# Design review: a minibinder for a putative Niallia minor capsid protein

The target is a putative minor capsid protein from Niallia, or possibly one domain of it.

Target sequence: MVKVKPIPKKVLPHSIEYERYSGEGRNGPTYDMAITVNNVRIEPTSEKVVDSNGEQIQLKSKLFIDAVNSAPTVHLKEKSIVHFNGNDYYIQSVAPFYANSSMVHHWELRLI

Starting binder sequence: MTESELEEYVREYIKYFAELFGIDYNSFSKKEIEEALKKIEEKVKKNSSYKSLFRIFLMIFQVYLREEQ

Computed backbone of the complex, before any changes:
Amino acid sequence: MVKVKPIPKKVLPHSIEYERYSGEGRNGPTYDMAITVNNVRIEPTSEKVVDSNGEQIQLKSKLFIDAVNSAPTVHLKEKSIVHFNGNDYYIQSVAPFYANSSMVHHWELRLI
Amino acid sequence: MTESELEEYVREYIKYFAELFGIDYNSFSKKEIEEALKKIEEKVKKNSSYKSLFRIFLMIFQVYLREEQ
């Protein structure tokens, strides 16, 4: 069975600041200290998704994170914040993608 | 990353999809790759599980084509 190589850094030219959602505080959501994640790819999109309440949500971007070449490895969690190029995004979903292995090849994140 | 390393990525990704979908191809010529990609895309449309990985491959392939020039 052919193993699929990690996404090459050549197509992962971006860096983000990542703040993991840590829970709800008295004055709204709280987040962990920001971490810079290098070698990711963020792309604008016009895609729409339907949330758990049946409401249509317009995505702003998709974010690709490779399990090997994106660094450092962070715990990706819904409701977390991504900062890129002066913009703030919230993670709507984290989708792990597998090739021919039980290990995650990369993640695709929907950003709102 | 060198052009030869990028070509190796392209070869591995197309081999993966070709084996997955039972698509035969005889060479790594640009024409053969483009024909194989059309067949792979048809299969991917029918199985959303592979759309993300196929999109990644297309990005790699586009970079490869640009660097080859």

Nothing here is measured in a lab: a prediction model supplies both the structures and the verdict on each change.

## Trial 1: Glu8Arg/Tyr16Phe

The starting binder is the first incumbent, the design against which a trial is judged. In its first helix, Glu8 forms a salt bridge with target Lys5, and Tyr16 lies against target Val4, Ala99 and Asn100.

The variant comes out level in the prediction, so the incumbent stays. Arg8 puts a positive charge beside Lys5, while Phe16 meets Val2, Val4 and Asn100. The salt bridge and the tyrosine hydroxyl both seem dispensable here, although opposing effects could be cancelling.

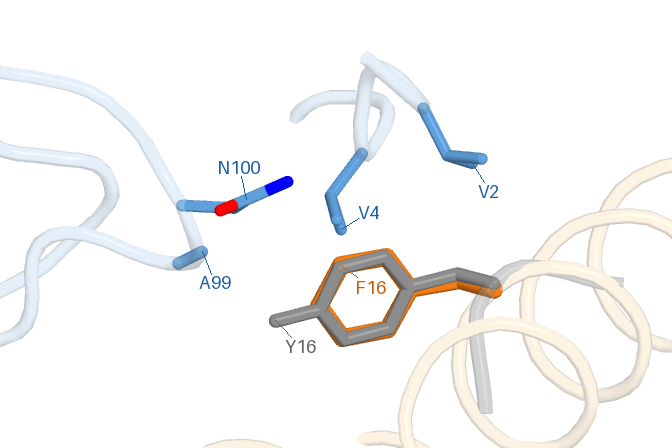
Tyr16Phe beside target Val2, Val4, Ala99 and Asn100, with the old side chain gray, the new one orange and target residues blue. Only one of the repeated predictions is pictured each time, with dashes for its possible hydrogen bonds; the discussion ignores those that don't recur across predictions.

## Trial 2: Tyr13Ser

Binder Tyr13, in helix 1, rests on target Val4 and hydrogen-bonds to the backbone of Lys5.

The prediction shows no real difference, and tyrosine is kept. Ser13 makes no lasting contact, and binder Glu12 also loses its packing against Lys5. The remaining interface apparently holds without these interactions.

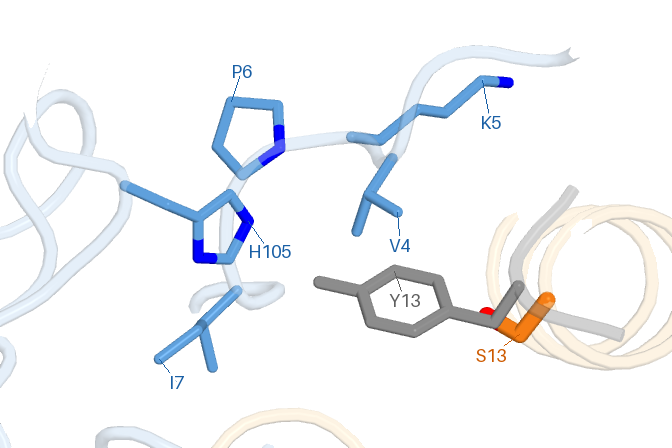
Tyr13Ser with target Val4, Lys5, Pro6, Ile7 and His105.

## Trial 3: Tyr13Phe/Lys15Tyr/Arg55His/Ile56Lys

In binder helix 1, Tyr13 contacts target Val4 and Lys5, and Lys15 touches Val2. In helix 3, Arg55 pairs with target Glu43, and Ile56 sits against Ile7 and Phe64.

This combination comes out behind and is dropped. The model cannot place it on the target with confidence. Lys56 is a plausible cause, since it brings a charge to a hydrophobic patch, but His55 is also a poor substitute in a salt bridge, and no replacement is isolated.

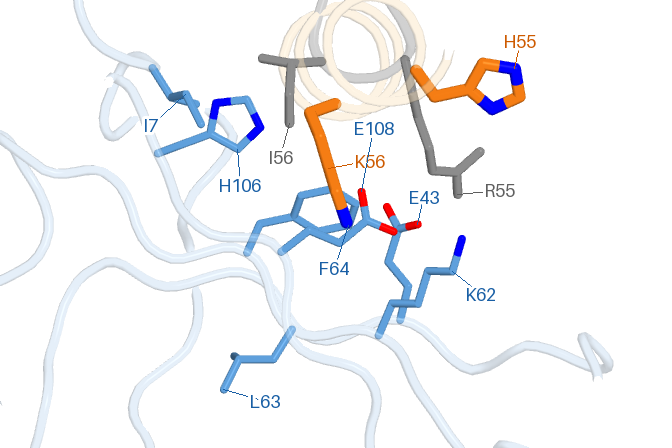
Ile56Lys and Arg55His, with the variant laid onto the earlier design's pose, near target Ile7, Glu43, Phe64 and His106.

## Trial 4: Lys15Tyr/Tyr16Arg

These neighbours in binder helix 1 meet the target's N-terminal stretch. Lys15 touches Val2, while Tyr16 covers Val4 along with Ala99 and Asn100 of a second loop.

The prediction puts the pair behind the incumbent, which stands. No reliable pose emerges. Arginine may suit the largely nonpolar surface less well than an aromatic ring does, though Tyr15, shared with the previous trial, could equally be responsible.

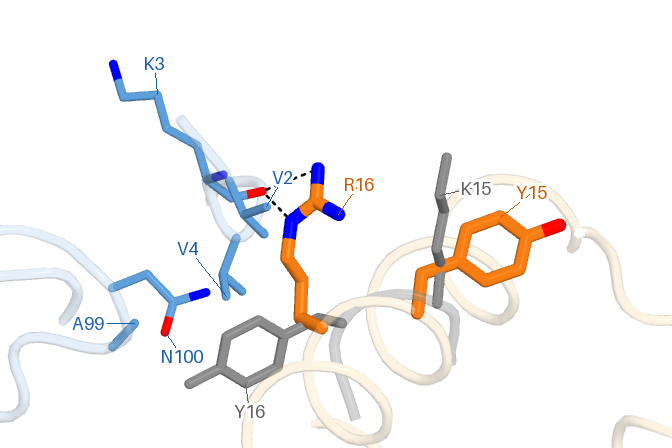
Tyr16Arg and Lys15Tyr near target Val2, Val4, Ala99 and Asn100.

## Trial 5: Met1Pro/Ile56Leu

Met1, at the binder's N-terminus, leans on target Pro8. Ile56 in helix 3 contacts target Ile7 and Phe64.

The variant falls behind in the prediction and is set aside, with its position on the target uncertain. Leucine is as hydrophobic as isoleucine but branches farther from the backbone, so it may fit this patch poorly. The loss of the Met1 side chain is another possible explanation.

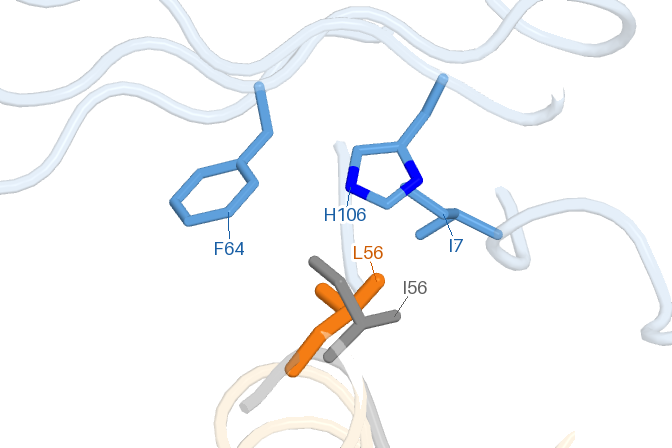
Ile56Leu with target Ile7, Phe64 and His106.

## Trial 6: Tyr9Leu

Tyr9 of binder helix 1 lies against target Lys5 and Pro8.

Predicted binding is about the same, and the replacement is not adopted. Leu9 reaches both target residues, although binder Glu8 stops packing against Lys5. A proline ring and the carbon chain of a lysine can be covered by an aliphatic group, which probably explains why the aromatic ring is optional.

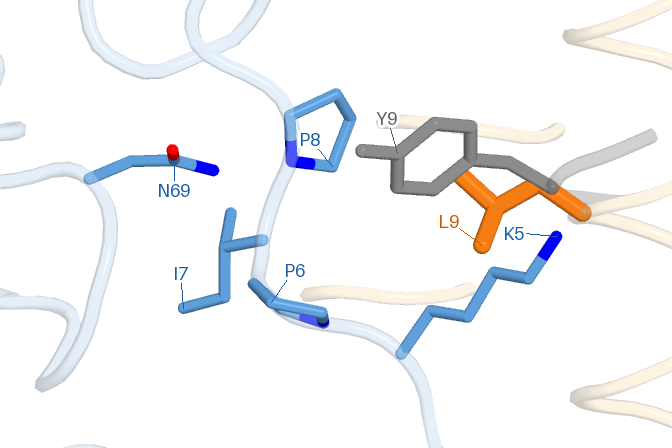
Tyr9Leu with target Lys5, Pro6, Ile7 and Pro8.

## Trial 7: Glu12Asp

Binder Glu12, in helix 1, runs alongside target Lys5.

The two designs finish level, leaving Glu12 in place. The shorter Asp12 trades that packing for a salt bridge with Lys5. Such a pair may add little, because exposed charges are already well solvated by water.

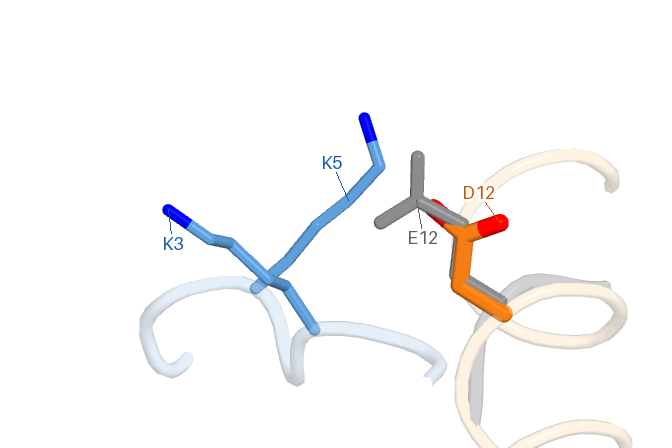
Glu12Asp beside target Lys3 and Lys5.

## Trial 8: Glu8Ala/Ser52Tyr/Met59Glu/Val63Ala

Binder Glu8 pairs with target Lys5. Along helix 3, Ser52 hydrogen-bonds to target His106 and Glu108, Met59 lies against Arg41, and Val63 touches Lys10.

The prediction ends in a draw, and none of the four is retained. Tyr52 contacts Lys62 and Phe64 instead of the serine's partners, and Glu59 forms a salt bridge with Arg41. The alanines only graze their lysines, and binder Ile60 and Glu67 lose contact with Val11 and Lys10, respectively. The new interactions may roughly offset the lost ones.

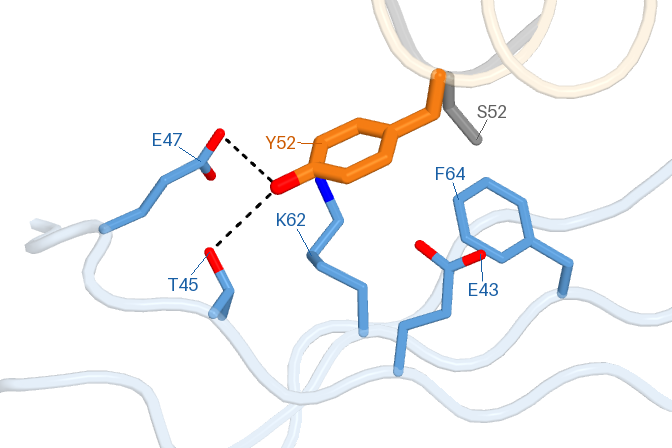
Ser52Tyr, with the old binder laid onto the new pose, near target Glu43, Lys62 and Phe64.

## Trial 9: Glu8Arg/Ile60Met

Binder Glu8 is the salt-bridge partner of target Lys5, and Ile60 in helix 3 covers target Pro8 and Val11.

The variant comes out neither ahead nor behind, so the incumbent continues. Arg8 again sits near a like charge, while Met60 keeps both nonpolar contacts. Binder Glu19 also gains a hydrogen bond to the backbone of target Val2. Flexible methionine seems an adequate stand-in for isoleucine in this setting.

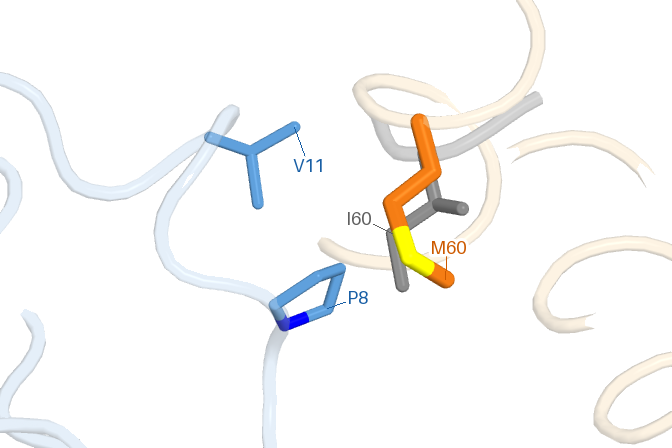
Ile60Met against target Pro8 and Val11.

## Trial 10: Leu53Ser

Leu53, in binder helix 3, rests against His106 on a target strand.

This single replacement comes out behind in the prediction, and leucine stays. The model no longer finds a dependable placement for the binder. Serine is small and polar, so the likely loss is hydrophobic cover for the histidine ring and its surroundings. Unlike the loss of Tyr13, this is not absorbed by the rest of the interface.

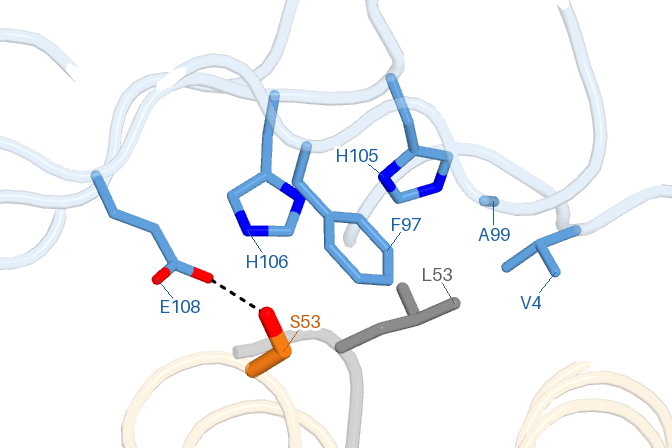
Leu53Ser near target Phe97, His105, His106 and Glu108.

## Trial 11: Ile56Val

Ile56 of binder helix 3 contacts target Ile7 and Phe64. The replacement removes one methyl group and keeps the branch next to the backbone.

The prediction puts this variant far ahead, and it becomes the incumbent. Val56 keeps Ile7 but gives up Phe64, which binder Arg55 now lies against while also approaching target Arg41. Binder Met59 gains Val11 as Ile60 loses it, and Tyr16 loses Asn100. The smaller side chain probably lets helix 3 seat better. A tight, nonpolar site would also fit the setbacks of the variants carrying leucine or lysine here.

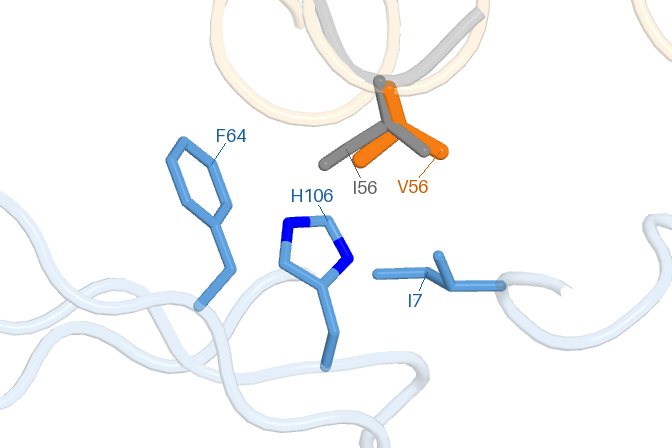
Ile56Val with target Ile7, Phe64 and His106.

## Trial 12: Lys39Gln/Gln62Glu

Neither binder Lys39 in helix 2 nor Gln62 in helix 3 has a persistent contact with the target.

The pair comes out ahead and joins Val56 in the new incumbent. Neither new side chain engages the target, so contacts do not explain the gain. Both replacements make the binder more negative, which might suit a site bearing several lysines and an arginine.

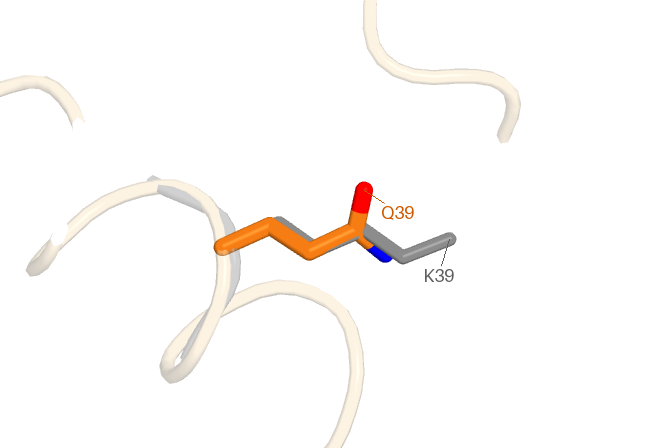
Lys39Gln, with no target residue close enough to be drawn.

## Trial 13: Glu8Arg/Glu12Gly/Tyr16Phe/Arg55Met

Binder Glu8 and Glu12 both contact target Lys5. Tyr16 covers Val4 and Ala99 and now hydrogen-bonds to the Ala99 backbone. Arg55 pairs with target Glu43 and lies against Phe64, close to Arg41.

The variant lands far behind in the prediction and is discarded. Arg8 has no steady partner, Gly12 just brushes Val2, and Phe16 keeps its packing and adds Asn100 but cannot make the hydrogen bond. Met55 loses the salt bridge and scarcely reaches Phe64. Since Glu8Arg/Tyr16Phe is tolerated in the starting binder, suspicion falls on Met55, Gly12 or the accumulated losses.

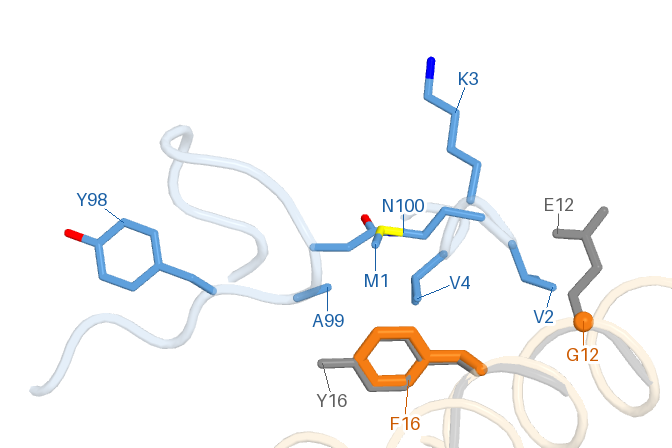
Tyr16Phe and Glu12Gly near target Val2, Val4, Ala99 and Asn100.

## Trial 14: Lys15Arg/Leu20Val/Phe28Gly/Lys38Arg

Of these binder residues, only Lys15 touches the target, at Val2. Leu20 is in helix 1, Phe28 in a loop and Lys38 in helix 2.

Together the replacements move ahead in the prediction, and all four are carried forward. None of the new residues holds a target contact, even at position 15. An effect on the binder's own fold is conceivable, but the contacts offer no explanation and no single replacement can be credited.

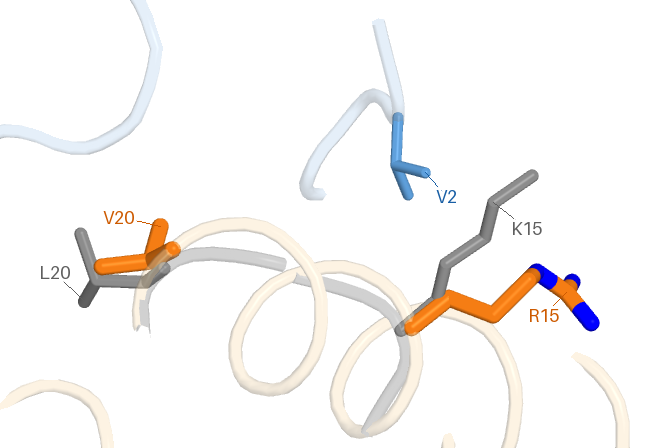
Lys15Arg and Leu20Val with target Val2.

## Trial 15: Glu19Phe/Leu53Ile/Ile60Arg/Glu67Ile

Binder Glu19 only grazes target Val2. In helix 3, Leu53 now meets target His105 and His106, Ile60 covers Pro8 and Val11, and Glu67 pairs with Lys10.

This set comes out far behind, and the incumbent is unchanged. The predicted complex has no trustworthy pose. Arg60 would put a charge on a nonpolar patch near Lys10, and Ile53 changes the shape of a sensitive side chain. Either could be costly, but the trial cannot separate the four replacements.

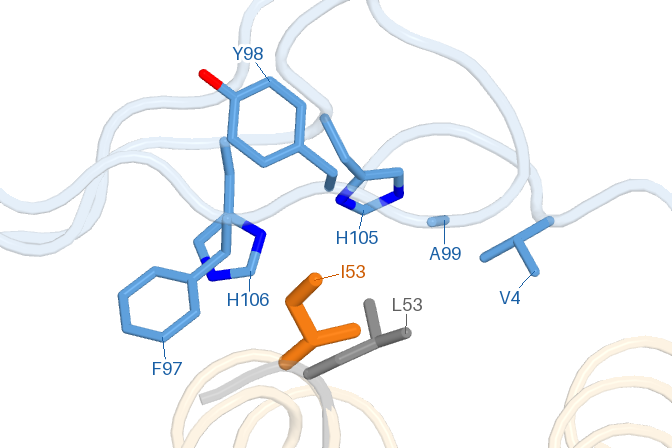
Leu53Ile, with the variant laid onto the earlier design's pose, near target Val4, Phe97, His105 and His106.

## Trial 16: Ala36Phe/Ile60Met

Ala36 in binder helix 2 makes no regular target contact, whereas Ile60 sits on target Pro8 and Val11.

The prediction places the variant behind, so neither replacement is kept. Met60 preserves both contacts and Phe36 makes none, but binder Leu53 loses target His106. Because methionine is tolerated in trial 9, the bulky Phe36 may be disturbing the helix bundle, though Met60 could also behave differently in this incumbent.

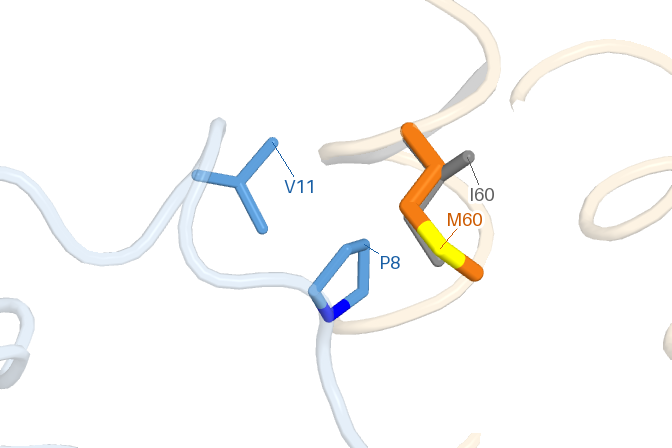
Ile60Met against target Pro8 and Val11.

## Trial 17: Ser48Pro

Ser48 lies at the beginning of binder helix 3, without a stable target contact.

The outcome is a tie, and serine remains. Pro48 does not engage the target either. Proline is often accepted in the first turn of a helix, where no backbone NH is needed for helical hydrogen bonding, which may be why it costs nothing evident.

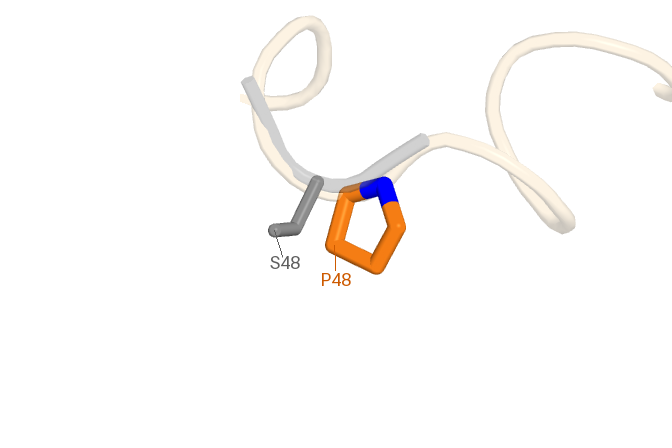
Ser48Pro, with no target residue near enough to be shown.

## Trial 18: Glu8Arg/Glu12Gly

Binder Glu8 forms its salt bridge with target Lys5. Glu12 now lies against Val4 and Lys5 and hydrogen-bonds to the Lys5 backbone.

The variant stays level in the prediction and is not taken up. Arg8 loses hold of the target and Gly12 only skims Val2, while binder Tyr9 gains a hydrogen bond to the backbone of Pro6. Both acids therefore seem expendable. That points toward Arg55Met, perhaps with Tyr16Phe, as the source of the large loss in trial 13, although the incumbents differ.

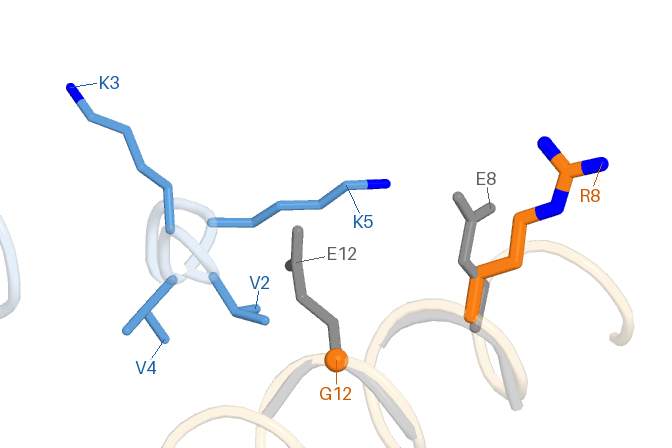
Glu12Gly and Glu8Arg near target Val2, Lys3, Val4 and Lys5.

## Trial 19: Glu67Leu

Glu67, near the end of binder helix 3, makes a salt bridge with target Lys10.

Predicted binding hardly changes, and the incumbent keeps its place. Leu67 makes no lasting contact, so this peripheral charge pair appears to contribute little. It also makes the loss of Glu67 an unlikely main cause of the drop in trial 15.

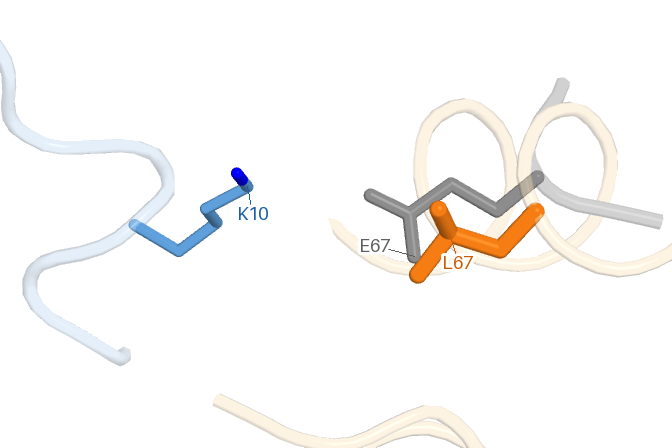
Glu67Leu beside target Lys10.

## The resulting design

The best design is the one from trial 14, carrying Lys15Arg/Leu20Val/Phe28Gly/Lys38Arg/Lys39Gln/Ile56Val/Gln62Glu. It comes out far ahead of the starting binder in the prediction, with a confidently modelled interface. Of its replaced residues, only Val56 is in steady contact with the target.

Final binder sequence: MTESELEEYVREYIRYFAEVFGIDYNSGSKKEIEEALRQIEEKVKKNSSYKSLFRVFLMIFEVYLREEQ

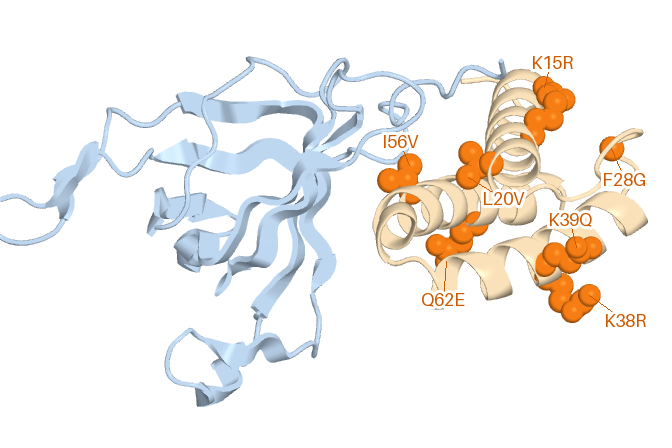
The whole final complex, with the target pale blue, the binder pale orange and side chains that differ from the start as orange spheres.

## What this target wants

The predictions favor a closely fitted binder helix 3 across the target's strands and N-terminal loop. The clearest preferences are valine at position 56, against target Ile7 and His106, and leucine at 53, against His105 and His106. Arg55, which pairs with target Glu43 and lies on Phe64, looks worth keeping, though it is never replaced alone. Position 60 appears to suit a nonpolar side chain over target Pro8 and Val11. Ser52, with its hydrogen bonds to target His106 and Glu108, and Met59, against Val11, Arg41 and Phe64, complete this face, but both can change together with others at no net cost in the starting binder.

Binder helix 1 is more forgiving. An aromatic residue at 16, over target Val4 and Ala99, is the safer choice, while the starting binder accepts leucine at 9 or serine at 13. The salt bridges to target Lys5 and Lys10 seem optional, and positions away from the interface can matter for reasons the contacts do not reveal.

The predictions argue against shrinking binder Leu53 to serine or using anything larger than valine at 56. More tentatively, since the evidence comes from combined replacements, they disfavor a positive charge at 16, 56 or 60, tyrosine at 15, a bulky residue at 36 and the removal of Arg55.